Side-chain replacements in a minibinder against FabZ

The target is 3-hydroxyacyl-[acyl-carrier-protein] dehydratase FabZ from Fibrobacteraceae.

Target sequence: MSLLESLPKPEKEGAIVDFAGILELLPHRYPFLLVDKVISLDEETKTIVCQKNVSFNEPFFSGHFPQEPVMPGVLQVEAMAQAGCVMMYLLHEENKDKRPAFMGVDNCRFRKPVRPGDILTIEATETRYRRGLGTLNARVSVDGVLVSECTIMAMMV

Starting binder sequence: GREEELFVAIAKFAEQLEKKNGNVFSALRLLSFFRSGDKEKLAKRAKKLAKRNGIEIDEKLEKYLF

All structures and effects on binding are computational predictions, not measurements.

The E3S/L31I variant's affinity probably sinks below that of the parent, the best design so far and here the starting binder. Binder position 3 only grazes target Pro31 with either side chain. In helix 2, Ile31 trades leucine's light contact with target Phe32 and Leu75 for packing on Val74, apparently without net benefit.

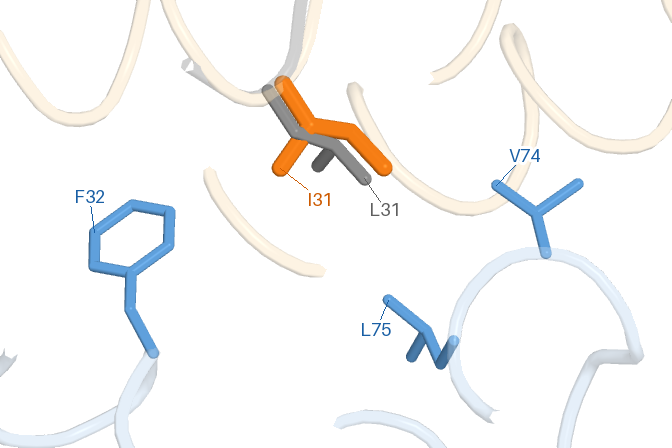
L31I near target Phe32, Val74 and Leu75, with the old side chain gray, the new one orange and target residues blue. These views use one predicted model apiece and draw its polar contacts as dashes; the description keeps to bonds found in a majority of the models.

Relative to the parent, E4D/F25M seems to strongly disfavor complex formation. Binder Asp4 keeps the hydrogen bond to target Tyr30, while Met25 shifts along the target strand, losing Met103 and gaining Val105. Much of the interface survives, so the contacts do not explain so large a decline.

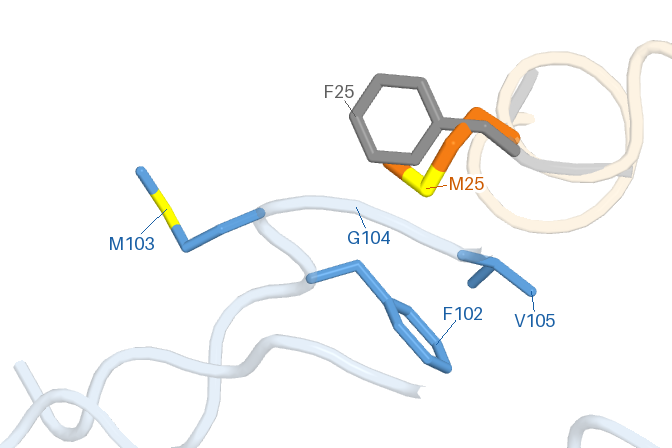
F25M near target Phe102, Met103, Gly104 and Val105.

The model suggests that E15L/L28M/R29L greatly weakens the interface, and it finds no reliable binding arrangement. In the parent, Glu15 hydrogen-bonds to target His64, Leu28 lies against Val77, Glu78, Phe102 and Val105, and Arg29 brushes Phe102. The three replacements cannot be judged separately.

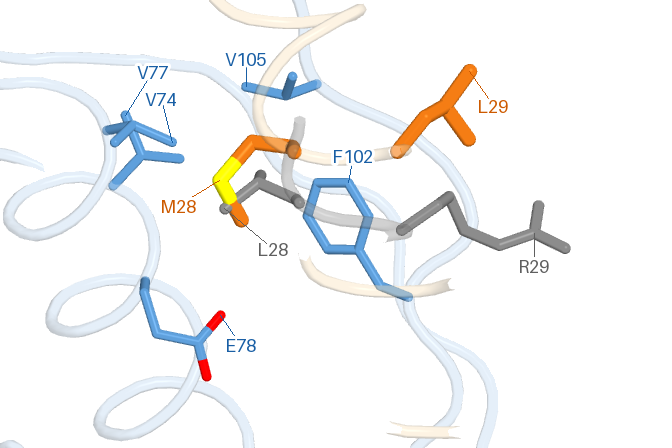
L28M and R29L near target Val77, Glu78, Phe102 and Val105.

Introducing E4D/E15L is expected to lower binding sharply, leaving the binder's placement uncertain. Both helix 1 glutamates hydrogen-bond to the target, Glu4 to Tyr30 and Glu15 to His64. Aspartate shortens the first, and leucine removes the polar group of the second. Each replacement has now appeared in two poor variants, though never alone.

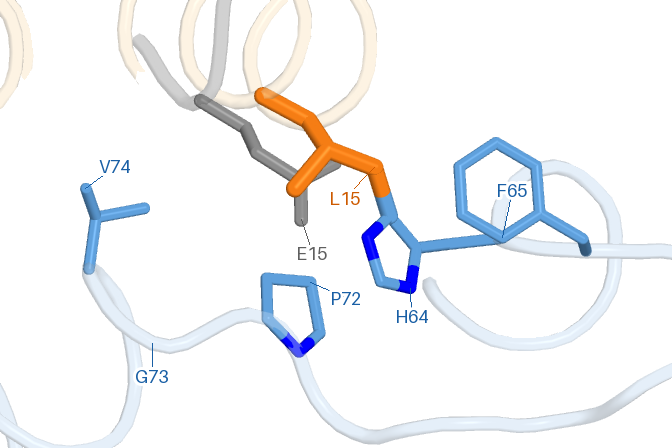
E15L near target His64 and Pro72.

The L28Y/R52E/Y64M variant shows much poorer predicted binding. Binder positions 52 and 64 lie away from the interface. Tyr28 adds a hydrogen bond to target Glu78 but loses Val105, and binder Glu18 and Val24 lose Val74 and Val77, respectively. The larger ring may displace its neighbors.

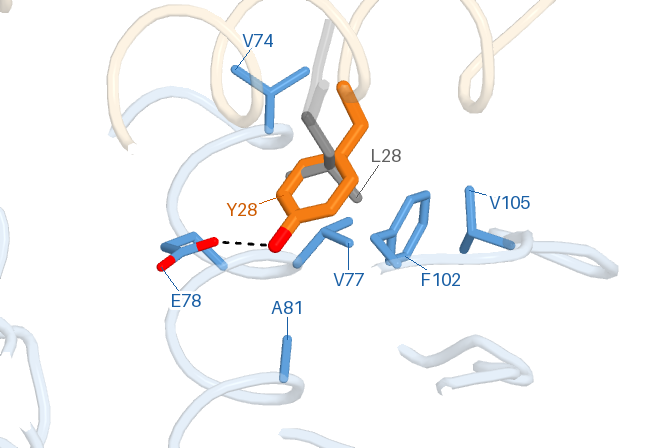
L28Y near target Val77, Glu78, Phe102 and Val105.

The F7W/E18A/F34L variant's affinity probably falls far below the parent's, and no convincing complex emerges. Binder Phe7 normally nestles among target Pro31, Phe32, Pro59, Phe60 and Leu75, where tryptophan may be too bulky. The other replacements also shrink side chains that rest on the target, Glu18 on Val74 and Phe110, and Phe34 on Phe32.

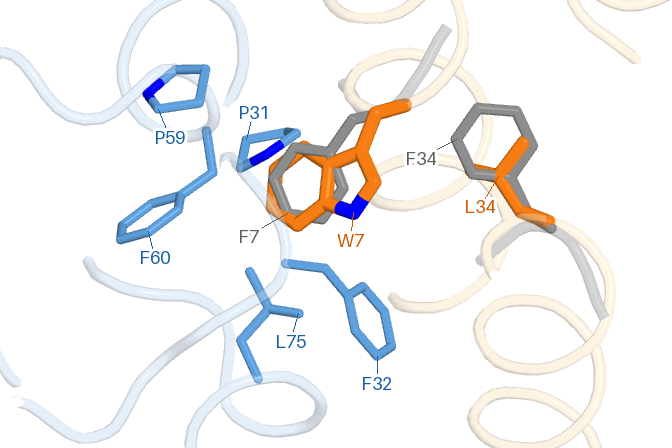
F7W and F34L near target Pro31, Phe32, Pro59, Phe60 and Leu75.

Relative to the parent, E3V/A14M/R35Q seems to favor complex formation. Binder Val3 packs against target Pro31 and Phe32, and Met14 reaches Val74, which alanine hardly touched. Gln35 keeps arginine's contact with Phe32 and hydrogen-bonds to His28 and Glu78. Better hydrophobic coverage and polar pairing could both contribute. This variant becomes the parent.

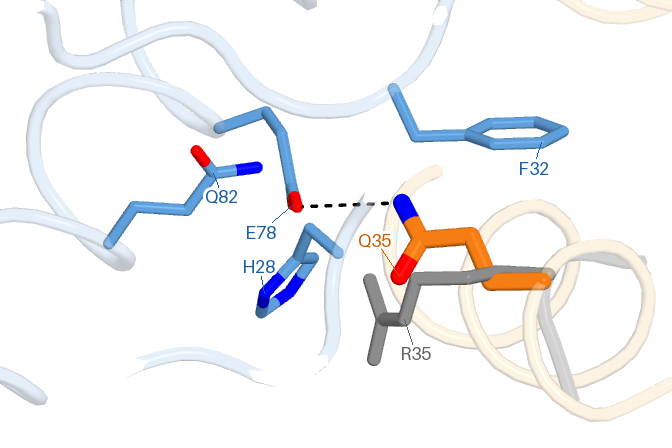
R35Q near target His28, Phe32 and Glu78.

The model suggests that F25K/F34L strengthens the interface. Binder Lys25 retains target Phe102 and Gly104 but gives up Met103 and Val105, while Leu34 takes over the contact with Phe32. The contacts offer no clear reason for the gain, but neither position needs an aromatic ring. Both replacements are carried forward.

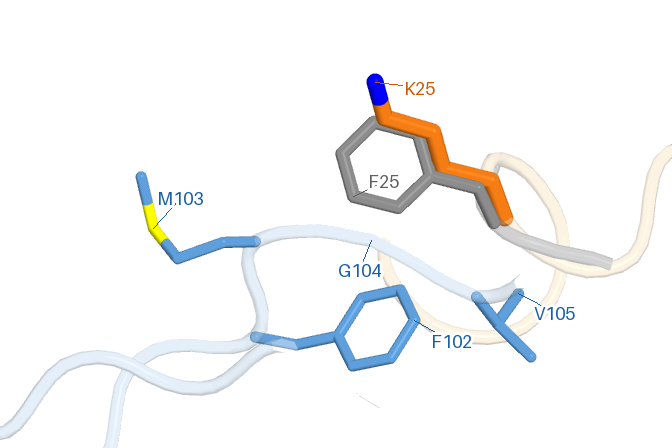
F25K near target Phe102, Met103, Gly104 and Val105.

Introducing V24M/L28Y/K60E is predicted to lower binding substantially. Binder Met24 exchanges target Val77 and Cys108 for Val74 and Phe110, Tyr28 again hydrogen-bonds to Glu78, and position 60 stays off the interface. Helix 1 loses contacts with target Ser62, Val74 and Leu75, suggesting that the added bulk in helix 2 shifts the binder.

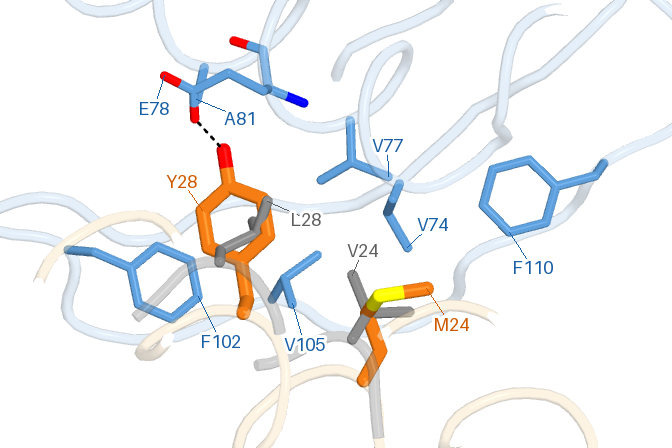
L28Y and V24M near target Val74, Val77, Glu78 and Phe110.

The V8I/V24M/L28Y variant shows far poorer predicted binding. Binder Ile8 keeps target Pro59 but loses Ser62, and Met24 contacts only Val74 in place of Val77, Val105 and Cys108. Tyr28 now hydrogen-bonds to the target's Val74 backbone. Neither hydrogen bond seen for this tyrosine appears to offset the disturbed packing around it.

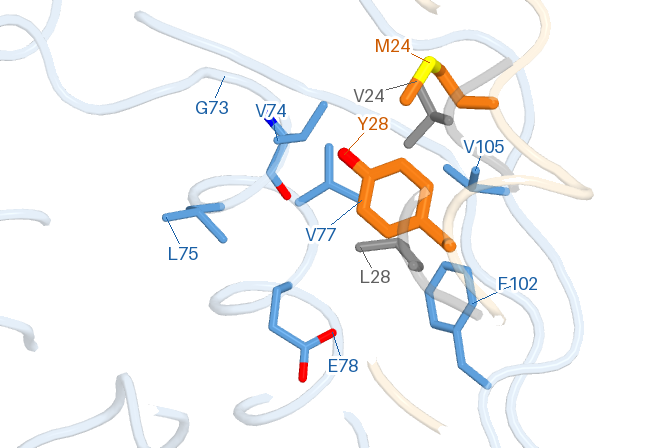
L28Y and V24M near target Val74, Val77, Phe102 and Val105.

The K25V/L28F variant's affinity probably drops well below the parent's. Binder Val25 swaps target Phe102 for Met103. Phe28 touches more of the target than leucine does, adding Val74 and Val105, yet binder Val8, Met14 and Val24 all lose contacts. This points to ring size, more than tyrosine's hydroxyl, as a likely problem at position 28.

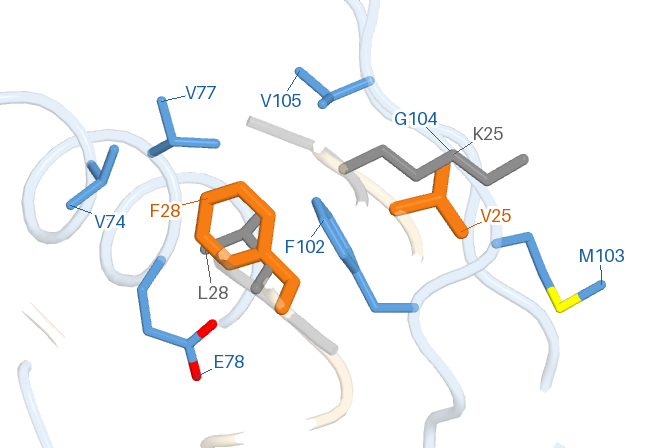
L28F and K25V near target Val74, Phe102, Met103 and Val105.

Relative to the parent, E15G/E18D/L34I seems to markedly disfavor complex formation. Binder Gly15 loses the hydrogen bond to target His64, and the shorter Asp18 no longer reaches Val74 or Phe110. Ile34 still meets Phe32. Besides the lost contacts, glycine and aspartate may destabilize helix 1, since both form helices less readily than glutamate.

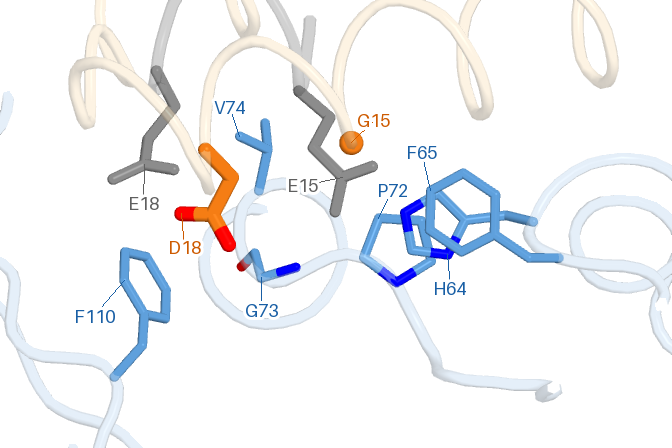
E15G and E18D near target His64, Val74 and Phe110.

The model suggests that E4L/E15L/E18S severely weakens the interface, with no dependable placement of the binder. The leucine side chains cannot hydrogen-bond to target Tyr30 and His64, and serine is probably too short to cover Val74 and Phe110. With three glutamates removed together, their individual importance remains unresolved.

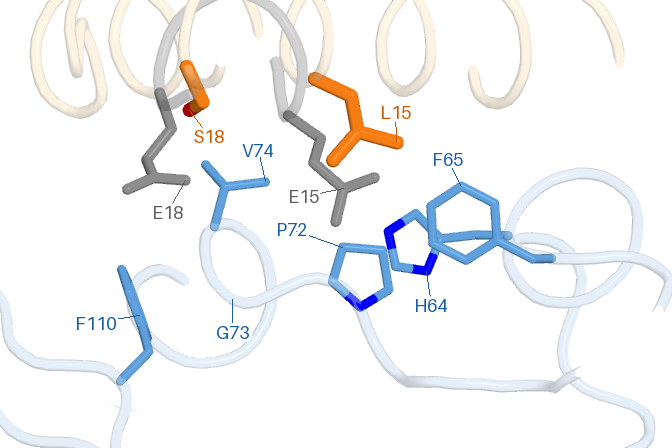
E15L and E18S near target His64, Val74 and Phe110.

Introducing A11V/E15T/V24M is expected to raise binding. Binder Val11 packs on target Pro72 and Leu75, where alanine made only glancing contact with Val74 and Leu75. Met24 keeps valine's partners, Val77, Val105 and Cys108, and adds Val74 and Phe110. Binder Arg29 gains a hydrogen bond to the target's Phe102 backbone. Thr15 gives up the bond to His64, which is therefore dispensable here. Both earlier Met24 variants carried Tyr28, so methionine may fit only beside the smaller leucine. This variant becomes the parent.

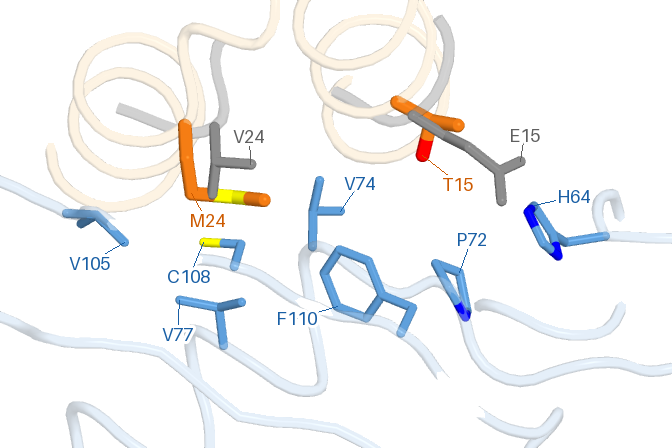
V24M and E15T near target His64, Val74, Val77, Val105, Cys108 and Phe110.

The V8I/K12S/A46V variant shows poorer predicted binding. Binder Ile8 touches target Pro59 just as valine does, and positions 12 and 46 make no lasting target contact. Binder Lys25 gains a backbone hydrogen bond to target Met103 but loses Gly104, and Val3 loses Pro31. These indirect shifts leave the cause unclear.

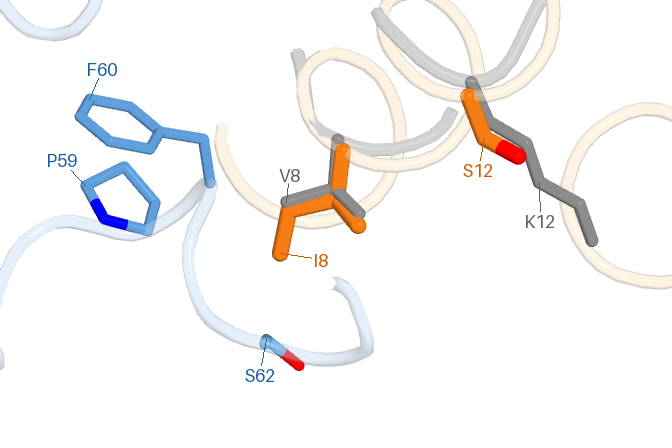
V8I and K12S near target Pro59, Phe60 and Ser62.

The K19Y/A27V/L28Y variant's affinity probably sinks far below the parent's, and the model cannot place it with confidence. Binder positions 19 and 27 have no stable target partner in the parent, whereas Leu28 fits against Val77, Glu78 and Phe102. Crowding by tyrosine is again plausible, although the other replacements could disturb the binder's fold.

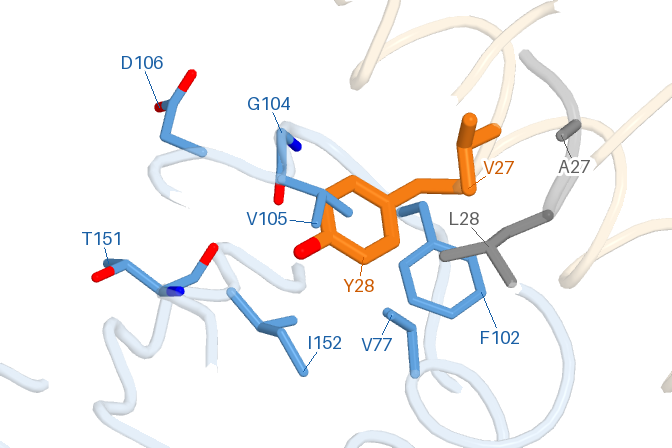
L28Y and A27V, laid onto the parent's pose, near target Val77, Phe102 and Val105.

Relative to the parent, V8I/K19Y seems to disfavor complex formation. Binder Ile8 retains target Pro59 without finding another partner, and Tyr19 stays off the interface. The unchanged contacts do not account for the decline, although every variant containing Ile8 has fared worse than its parent.

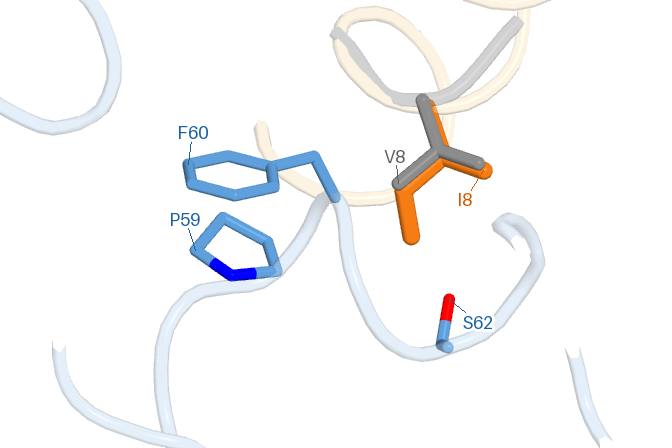
V8I near target Pro59, Phe60 and Ser62.

The model suggests that R2F/K12S/S32V weakens the interface. Binder positions 2 and 12 remain without steady target contact, and Val32 only skims target Phe102. The added hydrophobic surface thus finds little to cover, while binder Val3 loses target Phe32 and Lys25 loses Gly104.

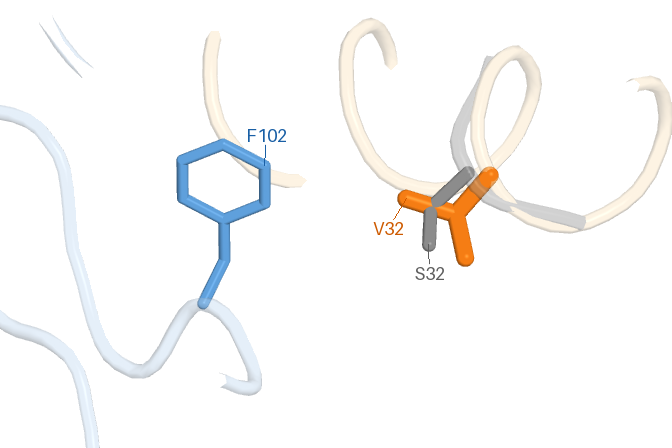
S32V near target Phe102.

Introducing R29L/L34R/Q35E is predicted to lower binding greatly. Binder Leu29 loses arginine's hydrogen bond to the target's Phe102 backbone, and Arg34 puts a charged side chain against target Phe32. Glu35 hydrogen-bonds to target His28 but lies close to Glu78, where the like charges probably repel.

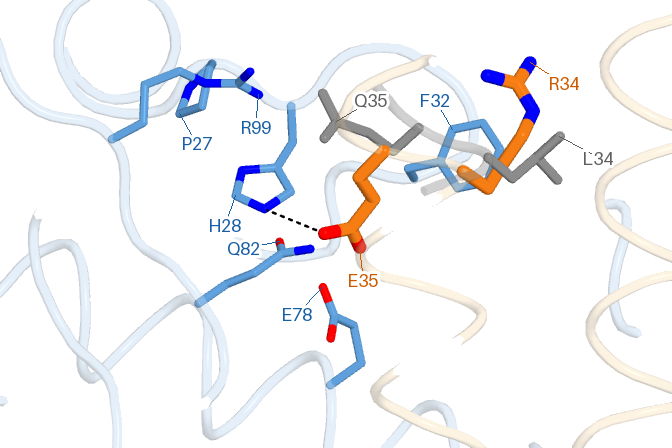
Q35E and L34R near target His28, Phe32 and Glu78.

The best design carries E3V/A11V/A14M/E15T/V24M/F25K/F34L/R35Q. It is predicted to bind far better than the starting binder, with a confidently modelled interface.

Final binder sequence: GRVEELFVAIVKFMTQLEKKNGNMKSALRLLSFLQSGDKEKLAKRAKKLAKRNGIEIDEKLEKYLF

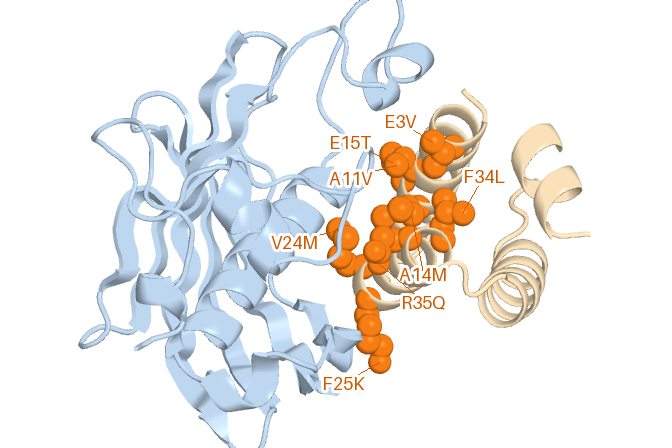
The final complex, with the target pale blue, the binder pale orange and side chains that differ from the start as orange spheres.

The predictions favor two helices that cover the target's hydrophobic surface with closely fitted side chains, although every preference rests on replacements made in groups. In binder helix 1, Phe7 sits among target Pro31, Phe32, Pro59, Phe60 and Leu75, supported by valines at positions 3, 8 and 11 and by Met14 on target Val74. Glutamate is favored at position 4, for its hydrogen bond to target Tyr30, and at position 18, for its reach to Val74. Position 15 tolerates threonine.

In binder helix 2, the predictions favor Met24 across target Val74, Val77, Val105, Cys108 and Phe110, with leucine beside it at position 28. Lys25 and Arg29 suit the target strand around Phe102, where the arginine bonds to the backbone. Leu31 and Leu34 cover target Phe32, and neutral, polar Gln35 suits the region of His28 and Glu78. The predictions argue against aromatic rings at binder position 28, shorter side chains at 18, isoleucine at 8 and a negative charge facing target Glu78.